# Designing a minibinder against Ureaplasma YbeY

A phenylalanine on a loop of the Ureaplasma endoribonuclease YbeY marks the site we are studying. Hydrophobic and acidic loop residues surround it, and the adjoining strands carry further glutamates. Our binder is a 68-residue protein with three helices.

Target sequence: MQFSVNNEVVTFDENEYQSDFDDIVDLINVKLNLEHQRLFECHFVDKATILDINTKYRNKNYVTDVISFAFDDSEIITPLLGEMYICYEKAIEQAKEYNHSLRREICFLFTHGLLHLLGYDHENEADEKVMFKLQDEILEELKISR

Starting binder: MSRKLEFYIELIKALIQLAEQFIEKGDYEKAEIVKDKIKDVINAVEDYLKGRKTSRPPFFAILILPRQ

The two are predicted to dock like this:
């Protein structure tokens, strides 16, 4: 998979995490045996921006931590997976709330968003269990500690 | 060549192919949305080369027609 990280948040330095993101993507490629080169974008945004996106495109009126827009058209042949939006400020709050590092939270949200782009979901208990188990395995293998 | 520029090149190629598929299907509204994204990516390349940050509206959400 190829990807870019686009950062709109002045107080966030995405370059500090670039190797973590690369390692996550590489490990997911291996674990899921992905044979074709796919493309996605990851955006880091503030609370106002993710609220606007959530309101306009998901019809939800709250600040969330990550939103994924997966491309899903069976009649179209494309390497495009989609795009995800991560709220940096929510990542800070959740790292504090969950008592783990900001690095762990940012990498968790990145992994979570990418798995959604790849077609994983957690709409029921069984799917949720599969997805979160895979996320935990990825972060544990990369030694991205709590 | 910078990996971000390599990504933008591949993204533009994929977007061109996507626009071509929508044109072939007669979905000119979606093809126009893809054309606007290609312009946005070109602007992002220019901003990157000038050391500027970019801000762009969600592309795939717009393409997949939002629910009311």
């Amino acid at each position: 998979m190829q990807f870019s990280v686009n950062n709109e948040v002045v107080t966030f330095d995405e370059n500090e995490y670039q190797s973590d993101f690369d390692d996550i993507v590489d490990l997911i490629n291996v674990k899921l045996n992905l044979e074709h080169q796919r493309l996605f974008e990851c955006h880091f945004v503030d609370k106002a921006t993710i609220l606007d996106i959530n309101t306009k495109y998901r019809n939800k009126n709250y600040v969330t931590d990550v939103i994924s827009f997966a491309f899903d058209d069976s009649e179209i042949i494309t390497p495009l997976l989609g795009e995800m939006y991560i709220c940096y400020e929510k990542a800070i709050e959740q790292a504090k709330e969950y008592n783990h590092s900001l690095r762990r939270e940012i990498c968790f949200l990145f992994t979570h968003g990418l798995l959604h782009l790849l077609g994983y979901d957690h709409e029921n208990e069984a799917d949720e269990k599969v997805m979160f188990k895979l996320q935990d395995e990825i972060l544990e293998e990369l030694k991205i500690s709590r | 060549m910078s990996r971000k520029l390599e990504f933008y090149i591949e993204l533009i190629k994929a977007l061109i192919q996507l626009a071509e598929q929508f044109i072939e299907k007669g979905d000119y509204e979606k093809a126009e949305i893809v054309k606007d994204k290609i312009k946005d990516v070109i602007n992002a390349v220019e901003d990157y080369l000038k050391g500027r940050k970019t801000s762009r509206p969600p592309f795939f959400a717009i393409l997949i027609l939002p629910r009311q």

Every structure and every effect on binding here comes from computation, not experiment.

That phenylalanine is target F71. Binder helix 1 runs from the target's strands to its loop, while helix 3 lies against target Y57, F69, F71 and E83. Each step edits the parent, meaning the best design so far, and is judged against it.

## Step 1: L11E

Binder L11, in helix 1, only grazes target L39, E41 and L80. The binder with L11E is predicted to be a stronger hit than the parent, and the edit is carried forward. The glutamate rests against target E41 despite their like charges, so local chemistry explains little. The gain may lie elsewhere, as binder L15 now meets target L80 and binder I64 meets target F71.

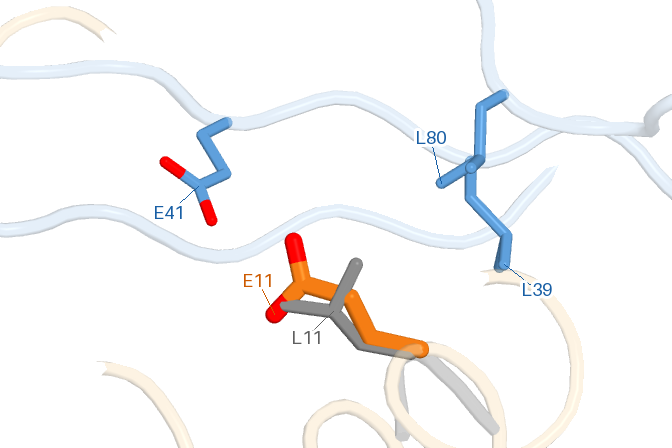
L11E, with the old side chain gray, the new one orange, and target L39, E41 and L80 blue. Throughout, dashed lines are the polar contacts of just the one model drawn; a bond that most other predictions lack is treated as absent in the text.

## Step 2: F22W

Binder F22, in helix 1, lies against target F71 and I76. In the model, the binder bearing F22W engages the target less tightly than the parent does, so F22 stays. Tryptophan keeps the same partners, and the contacts do not explain the loss.

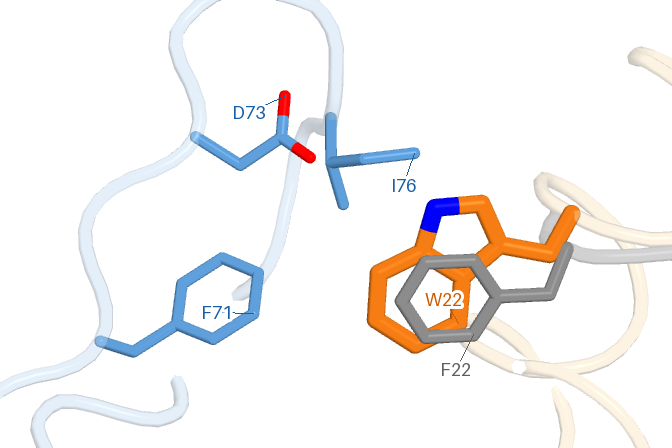
F22W beside target F71, D73 and I76.

## Step 3: F59L

Binder F59, in helix 3, hydrogen-bonds through its backbone to target E83. There is reason to expect that F59L makes binding weaker, and it is dropped. That bond disappears, as do the contacts of binder S55, P58 and F60 with target E8, Y57 and F69, respectively. Leucine has the same backbone atoms, so the ring probably helps position this whole segment.

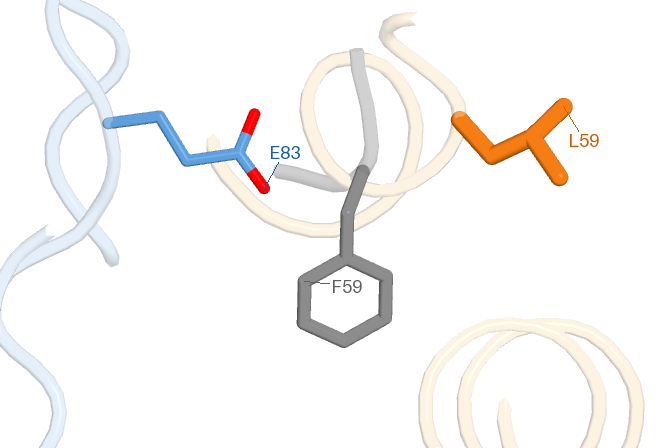
F59L with target E83.

## Step 4: I64Q

Binder I64, in helix 3, leans on target F71. The I64Q variant is predicted to bind about as well, and the parent stands. Glutamine still touches F71 and adds hydrogen bonds to the backbone of target A70 and D72. These may merely repay the cost of taking an amide out of water.

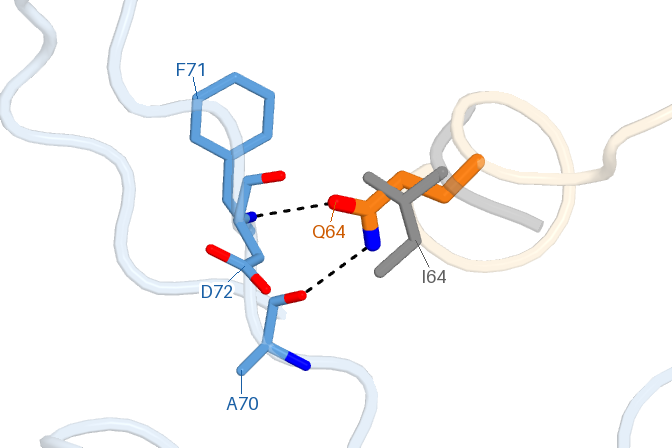
I64Q beside target A70, F71 and D72.

## Step 5: F7W, E11R and P58A

In helix 1, binder F7 covers the target's strands at Q2, F3, S4, L39, F40 and E41, and binder E11 also touches E41. Binder P58, in a loop, contacts target I53, Y57, F69 and Y85. Here F7W, E11R and P58A sharply lower predicted binding and are discarded.

The arginine forms salt bridges with target E41 and E83, and the alanine gains a backbone hydrogen bond to target Y85 while losing I53. The tryptophan loses target L39 and F40. Lost packing may outweigh the new polar contacts, but no edit can be singled out.

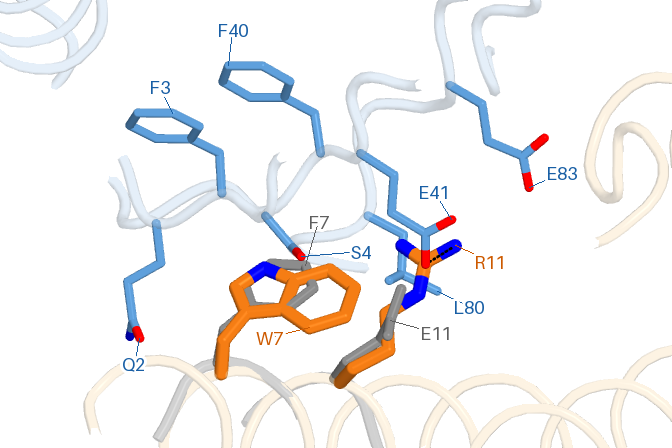
F7W and E11R with target F3, F40, E41 and E83.

## Step 6: Y8F, A14L and K25P

Along helix 1, binder Y8 hydrogen-bonds to target N6, A14 fits against target P79 and L80, and K25 pairs with target D73 and E75. The binder with Y8F, A14L and K25P is a weaker predicted hit than the parent and is set aside. Leucine additionally reaches target L39, but the hydrogen bond and salt bridges vanish. Those losses may contribute, as may proline's tendency to disturb helices.

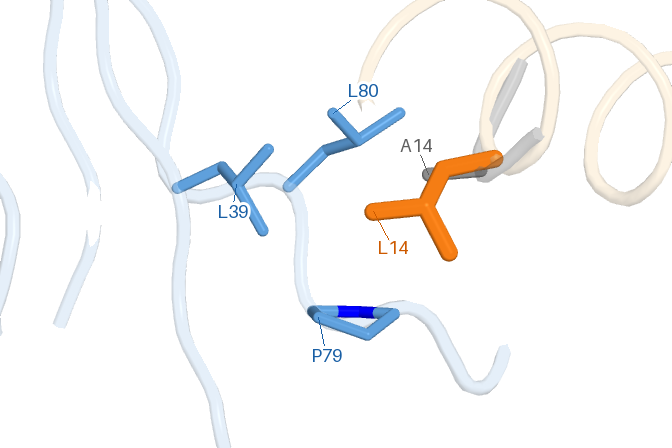
A14L beside target L39, P79 and L80.

## Step 7: E11L, K37G and L49I

Binder E11 sits against the like-charged target E41. In helix 2, binder K37 forms a salt bridge with that same glutamate, while L49 has no lasting target contact. The binder bearing E11L, K37G and L49I is predicted to engage the target more tightly than the parent does, and all three edits are carried forward.

Restoring leucine removes the like-charge pairing, and neither helix 2 position now holds the target. Binder K4 gains a hydrogen bond to target N6, and binder L18 settles onto target F71 and I76, although binder L15, P58 and I64 lose some packing. A subtle reseating may explain the gain, but the edits' separate shares are unknown.

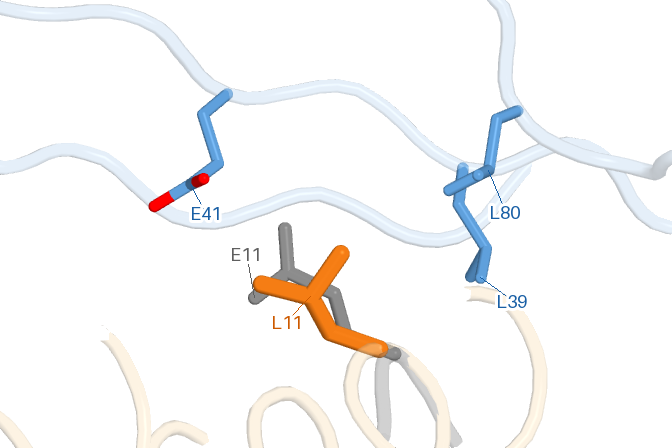
E11L beside target L39, E41 and L80.

## Step 8: P57K

Binder P57, in the loop before helix 3, only brushes target Y85. We can expect P57K to make binding weaker, so the proline stays. Lysine makes only glancing contact with target E83 and Y85, and added packing elsewhere does not explain a loss. Perhaps proline's rigidity helps shape the loop.

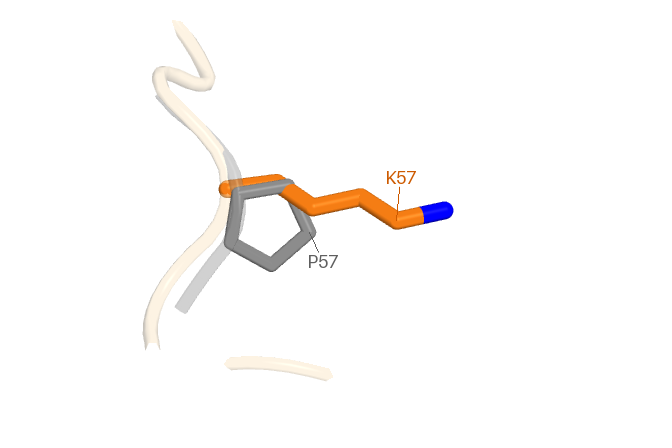
P57K, with no target residue near enough to draw.

## Step 9: Y8H, F60R and L63E

Binder Y8 lightly touches target N6 and E41. In helix 3, binder F60 nestles among target F71, L80, G82 and E83, with a backbone hydrogen bond to E83, and binder L63 also meets F71. The Y8H, F60R and L63E variant is predicted to bind far worse and is dropped.

The binder shifts on the target. Histidine remains peripheral, arginine finds no stable partner, glutamate leaves target F71, and binder A61 loses its hold. Placing charges against a largely hydrophobic patch is a plausible cause.

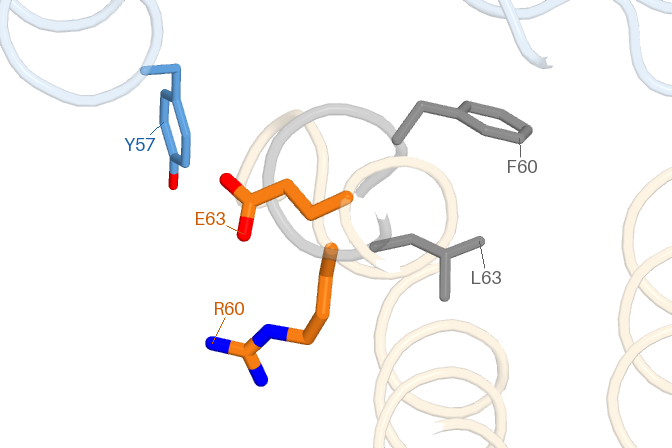
F60R and L63E near target Y57, with the old binder laid onto the new pose.

## Step 10: F7V, A14G and L18F

In helix 1, binder F7 spans the target's strands, A14 meets target P79 and L80, and L18 meets target F71 and I76. Here F7V, A14G and L18F greatly lower computed binding, and none is kept. Valine gives up target Q2, F40 and E41, and glycine scarcely reaches L80. The new phenylalanine adds target T78 and L80, apparently too little to offset the two smaller residues.

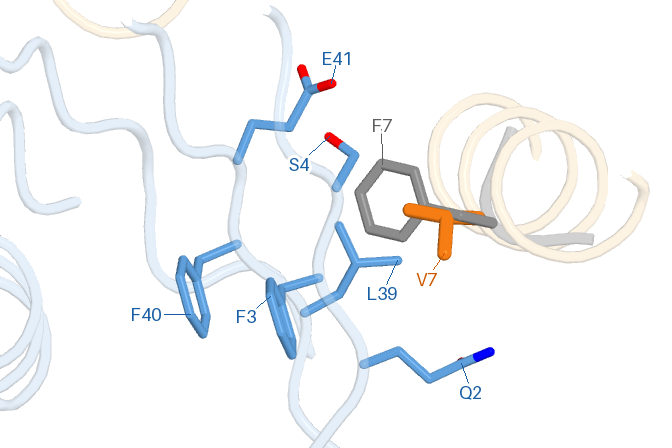
F7V against target Q2, F3, S4, L39, F40 and E41.

## Step 11: I62K

Binder I62, in helix 3, rests on target Y57. The binder with I62K is modelled as a weaker hit than the parent, which is retained. Lysine hardly reaches the tyrosine, and binder A61 loses its backbone hydrogen bond to target E83. A branched hydrocarbon probably suits the aromatic ring better than a flexible, charged chain does.

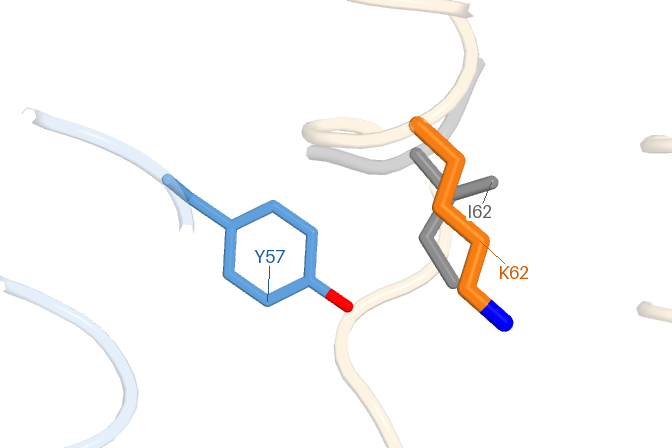
I62K beside target Y57.

## Step 12: V45T

Binder V45, in helix 2, makes no sustained contact with the target. The binder bearing V45T is expected to engage the target about as tightly as the parent does, and the edit is not adopted. Threonine is similar in size and also stays off the interface, which likely explains the tolerance.

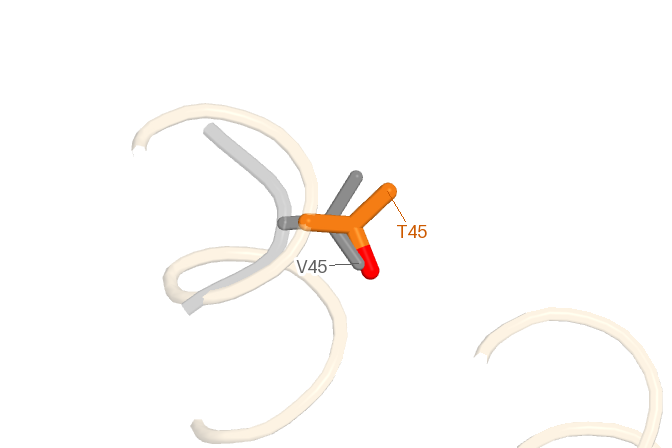
V45T, with no target residue close enough to show.

## Step 13: L11F, F22Y and F60L

Binder L11 skims target L39, E41 and L80, F22 touches target F71 and I76, and F60 sits by target F71, L80, G82 and E83. There is reason to expect that L11F, F22Y and F60L together make binding weaker, so the parent stands. The new phenylalanine presses on target E41 and L80, but positions 22 and 60 both leave target F71, and the latter also leaves L80. Uncovering this loop may be the cost.

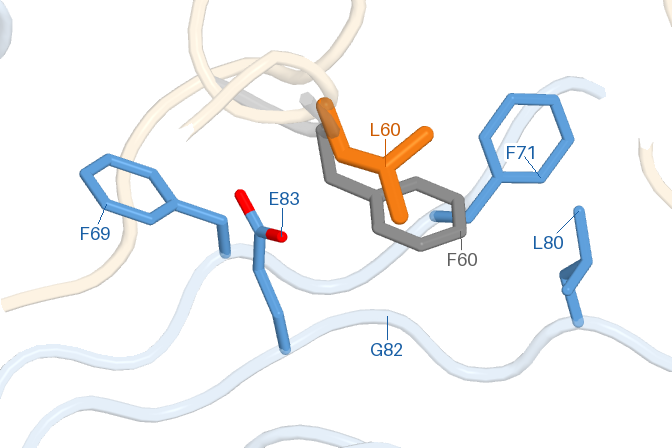
F60L among target F69, F71, L80, G82 and E83.

## Step 14: K4V, F7I and A14V

Early in helix 1, binder K4 hydrogen-bonds to target N6 and the backbone of V5. Binder F7 lies across the strands, and A14 adjoins target P79 and L80. The K4V, F7I and A14V variant binds far worse in the model and is discarded. The lysine's bonds are gone and isoleucine holds only target F3 and S4, while position 14 keeps its partners. A loosened grip on the strands is the likely reason.

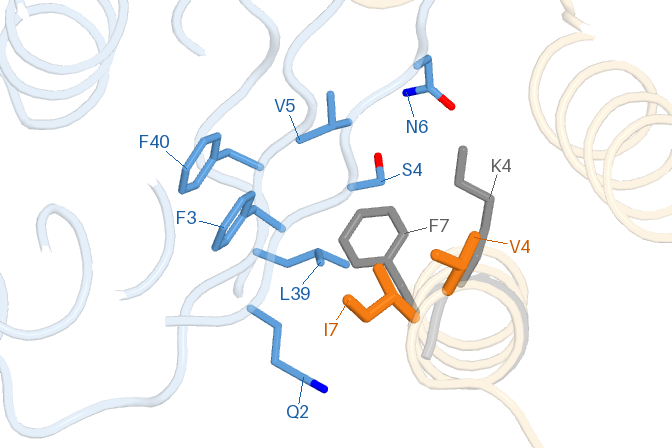
F7I and K4V with target F3, S4, V5, N6 and L39.

## Step 15: F60L

This edit isolates binder F60, whose partners are target F71, L80, G82 and E83. Here F60L lowers predicted binding, so phenylalanine stays. Leucine touches only target G82 and E83, and the backbone hydrogen bonds from binder positions 60 and 61 to E83 are lost. Being hydrophobic seems insufficient without the ring's reach.

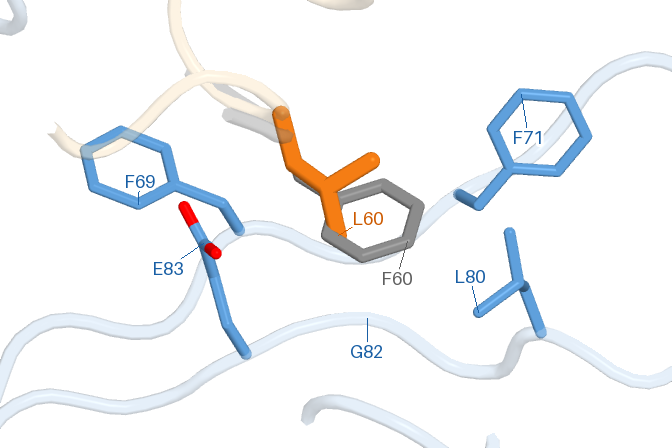
F60L with target F69, F71, L80, G82 and E83.

## Step 16: F7L, R56Y and A61R

Binder F7 covers the strands, and loop residue R56 forms a salt bridge with target E41. Binder A61, in helix 3, tucks against target Y57 and F69 and bonds through its backbone to E83. The binder with F7L, R56Y and A61R is predicted to be a far weaker hit than the parent and is dropped.

Leucine loses target L39, F40 and E41. Tyrosine trades the salt bridge for a hydrogen bond and contact with target H43. Arginine only grazes target Y57 and E83, perhaps being too large for alanine's place. Any of these could contribute.

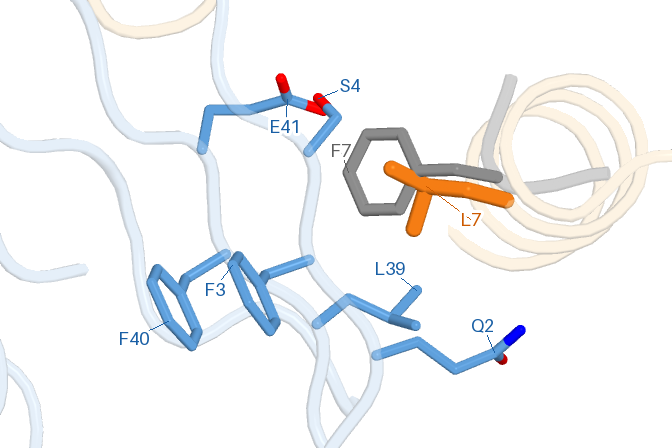
F7L against target Q2, F3, S4, L39, F40 and E41.

## Step 17: K4D, F22I and F60Y

Binder K4 bonds to target V5 and N6, while binder F22 and F60 share target F71. The binder bearing K4D, F22I and F60Y is computed to engage the target far less tightly than the parent does, and is set aside. Aspartate loses the lysine's hydrogen bonds, isoleucine loses contact altogether, and tyrosine gives up target F71 and the backbone bond to E83. Losses at both ends of the site probably add up.

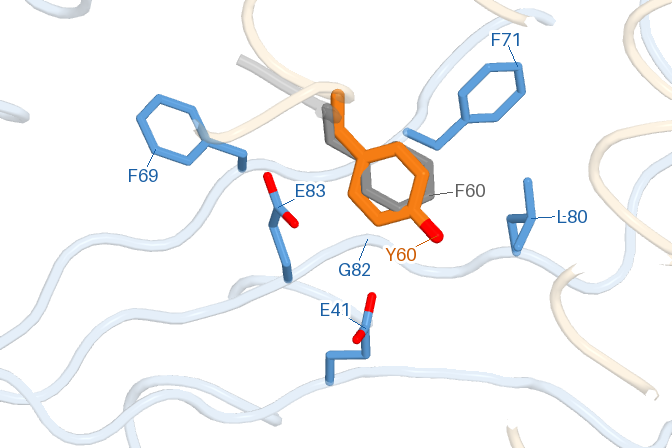
F60Y among target E41, F69, F71, L80, G82 and E83.

## Step 18: K25R

Binder K25, late in helix 1, forms salt bridges with target D73 and E75. We can expect K25R to make binding neither stronger nor weaker, and lysine is retained. Arginine preserves the salt bridges, suggesting that charge matters more here than shape.

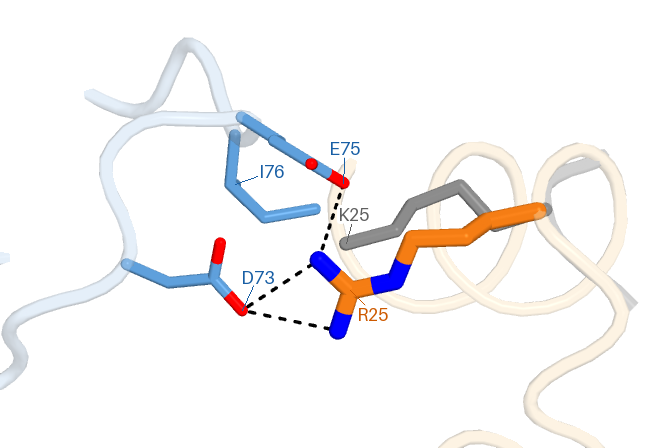
K25R beside target D73, E75 and I76.

## Step 19: L11R, F22W and L63R

Binder L11 lies loosely by target L39, E41 and L80, F22 meets target F71 and I76, and L63 rests on target F71. The L11R, F22W and L63R variant is predicted to bind far worse and is not kept. Binder R11 forms salt bridges with target E41 and E83, and tryptophan keeps its partners, but R63 leaves the target and binder P58 loses target Y57 and Y85. F22W was already unfavorable alone, and the lost packing may deepen the drop.

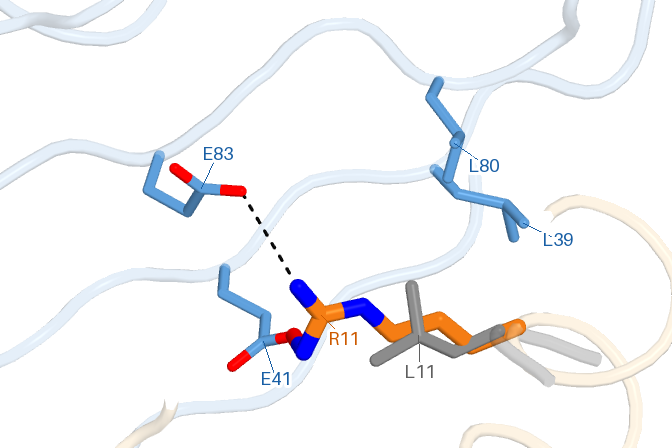
L11R beside target L39, E41, L80 and E83.

## What this target wants

The best design is the one from step 7, predicted to bind far better than the start and modelled with a confident interface. Because position 11 returns to leucine, it differs from the start only by K37G and L49I. Neither new residue steadily touches the target, so their effect is presumably indirect, and neither is tested alone.

Final binder: MSRKLEFYIELIKALIQLAEQFIEKGDYEKAEIVKDGIKDVINAVEDYIKGRKTSRPPFFAILILPRQ

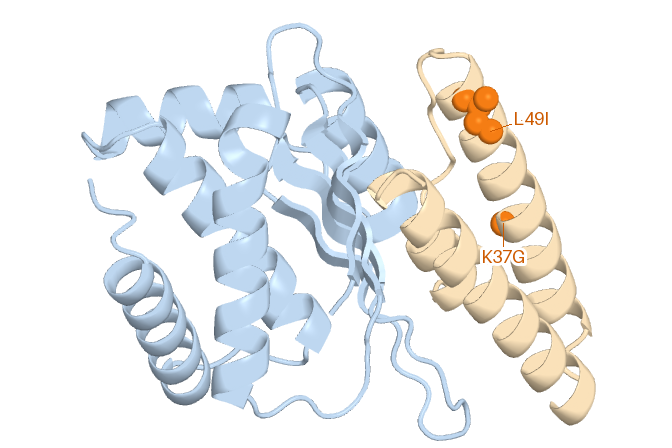
The final complex, with the target pale blue, the binder pale orange, and the changes K37G and L49I as orange spheres.

The predictions favor a hydrophobic cover around target F71, supplied by binder L18, F22, F60 and L63. Single edits support phenylalanine over tryptophan at position 22 and over leucine at 59 and 60. They also support proline at 57 and isoleucine at 62, the latter against target Y57. On the strands, binder F7 reaches more of the target than any replacement tried. The case for it, and for small side chains at 14 and 61, rests on combined edits.

Around this core, the favored design keeps binder K4 hydrogen-bonded to target V5 and N6, and the backbone of binder residues 59 to 61 bonded to target E83. Binder R3, K25 and R56 pair with the target's acidic residues, and arginine serves about as well as lysine at 25.

The predictions argue against charges on the contact face of helix 3 and against shrinking the interface rings. Extra polar contacts are no guarantee either: glutamine at 64 brings no gain, and both designs with arginine at 11 fare far worse in the model despite their new salt bridges.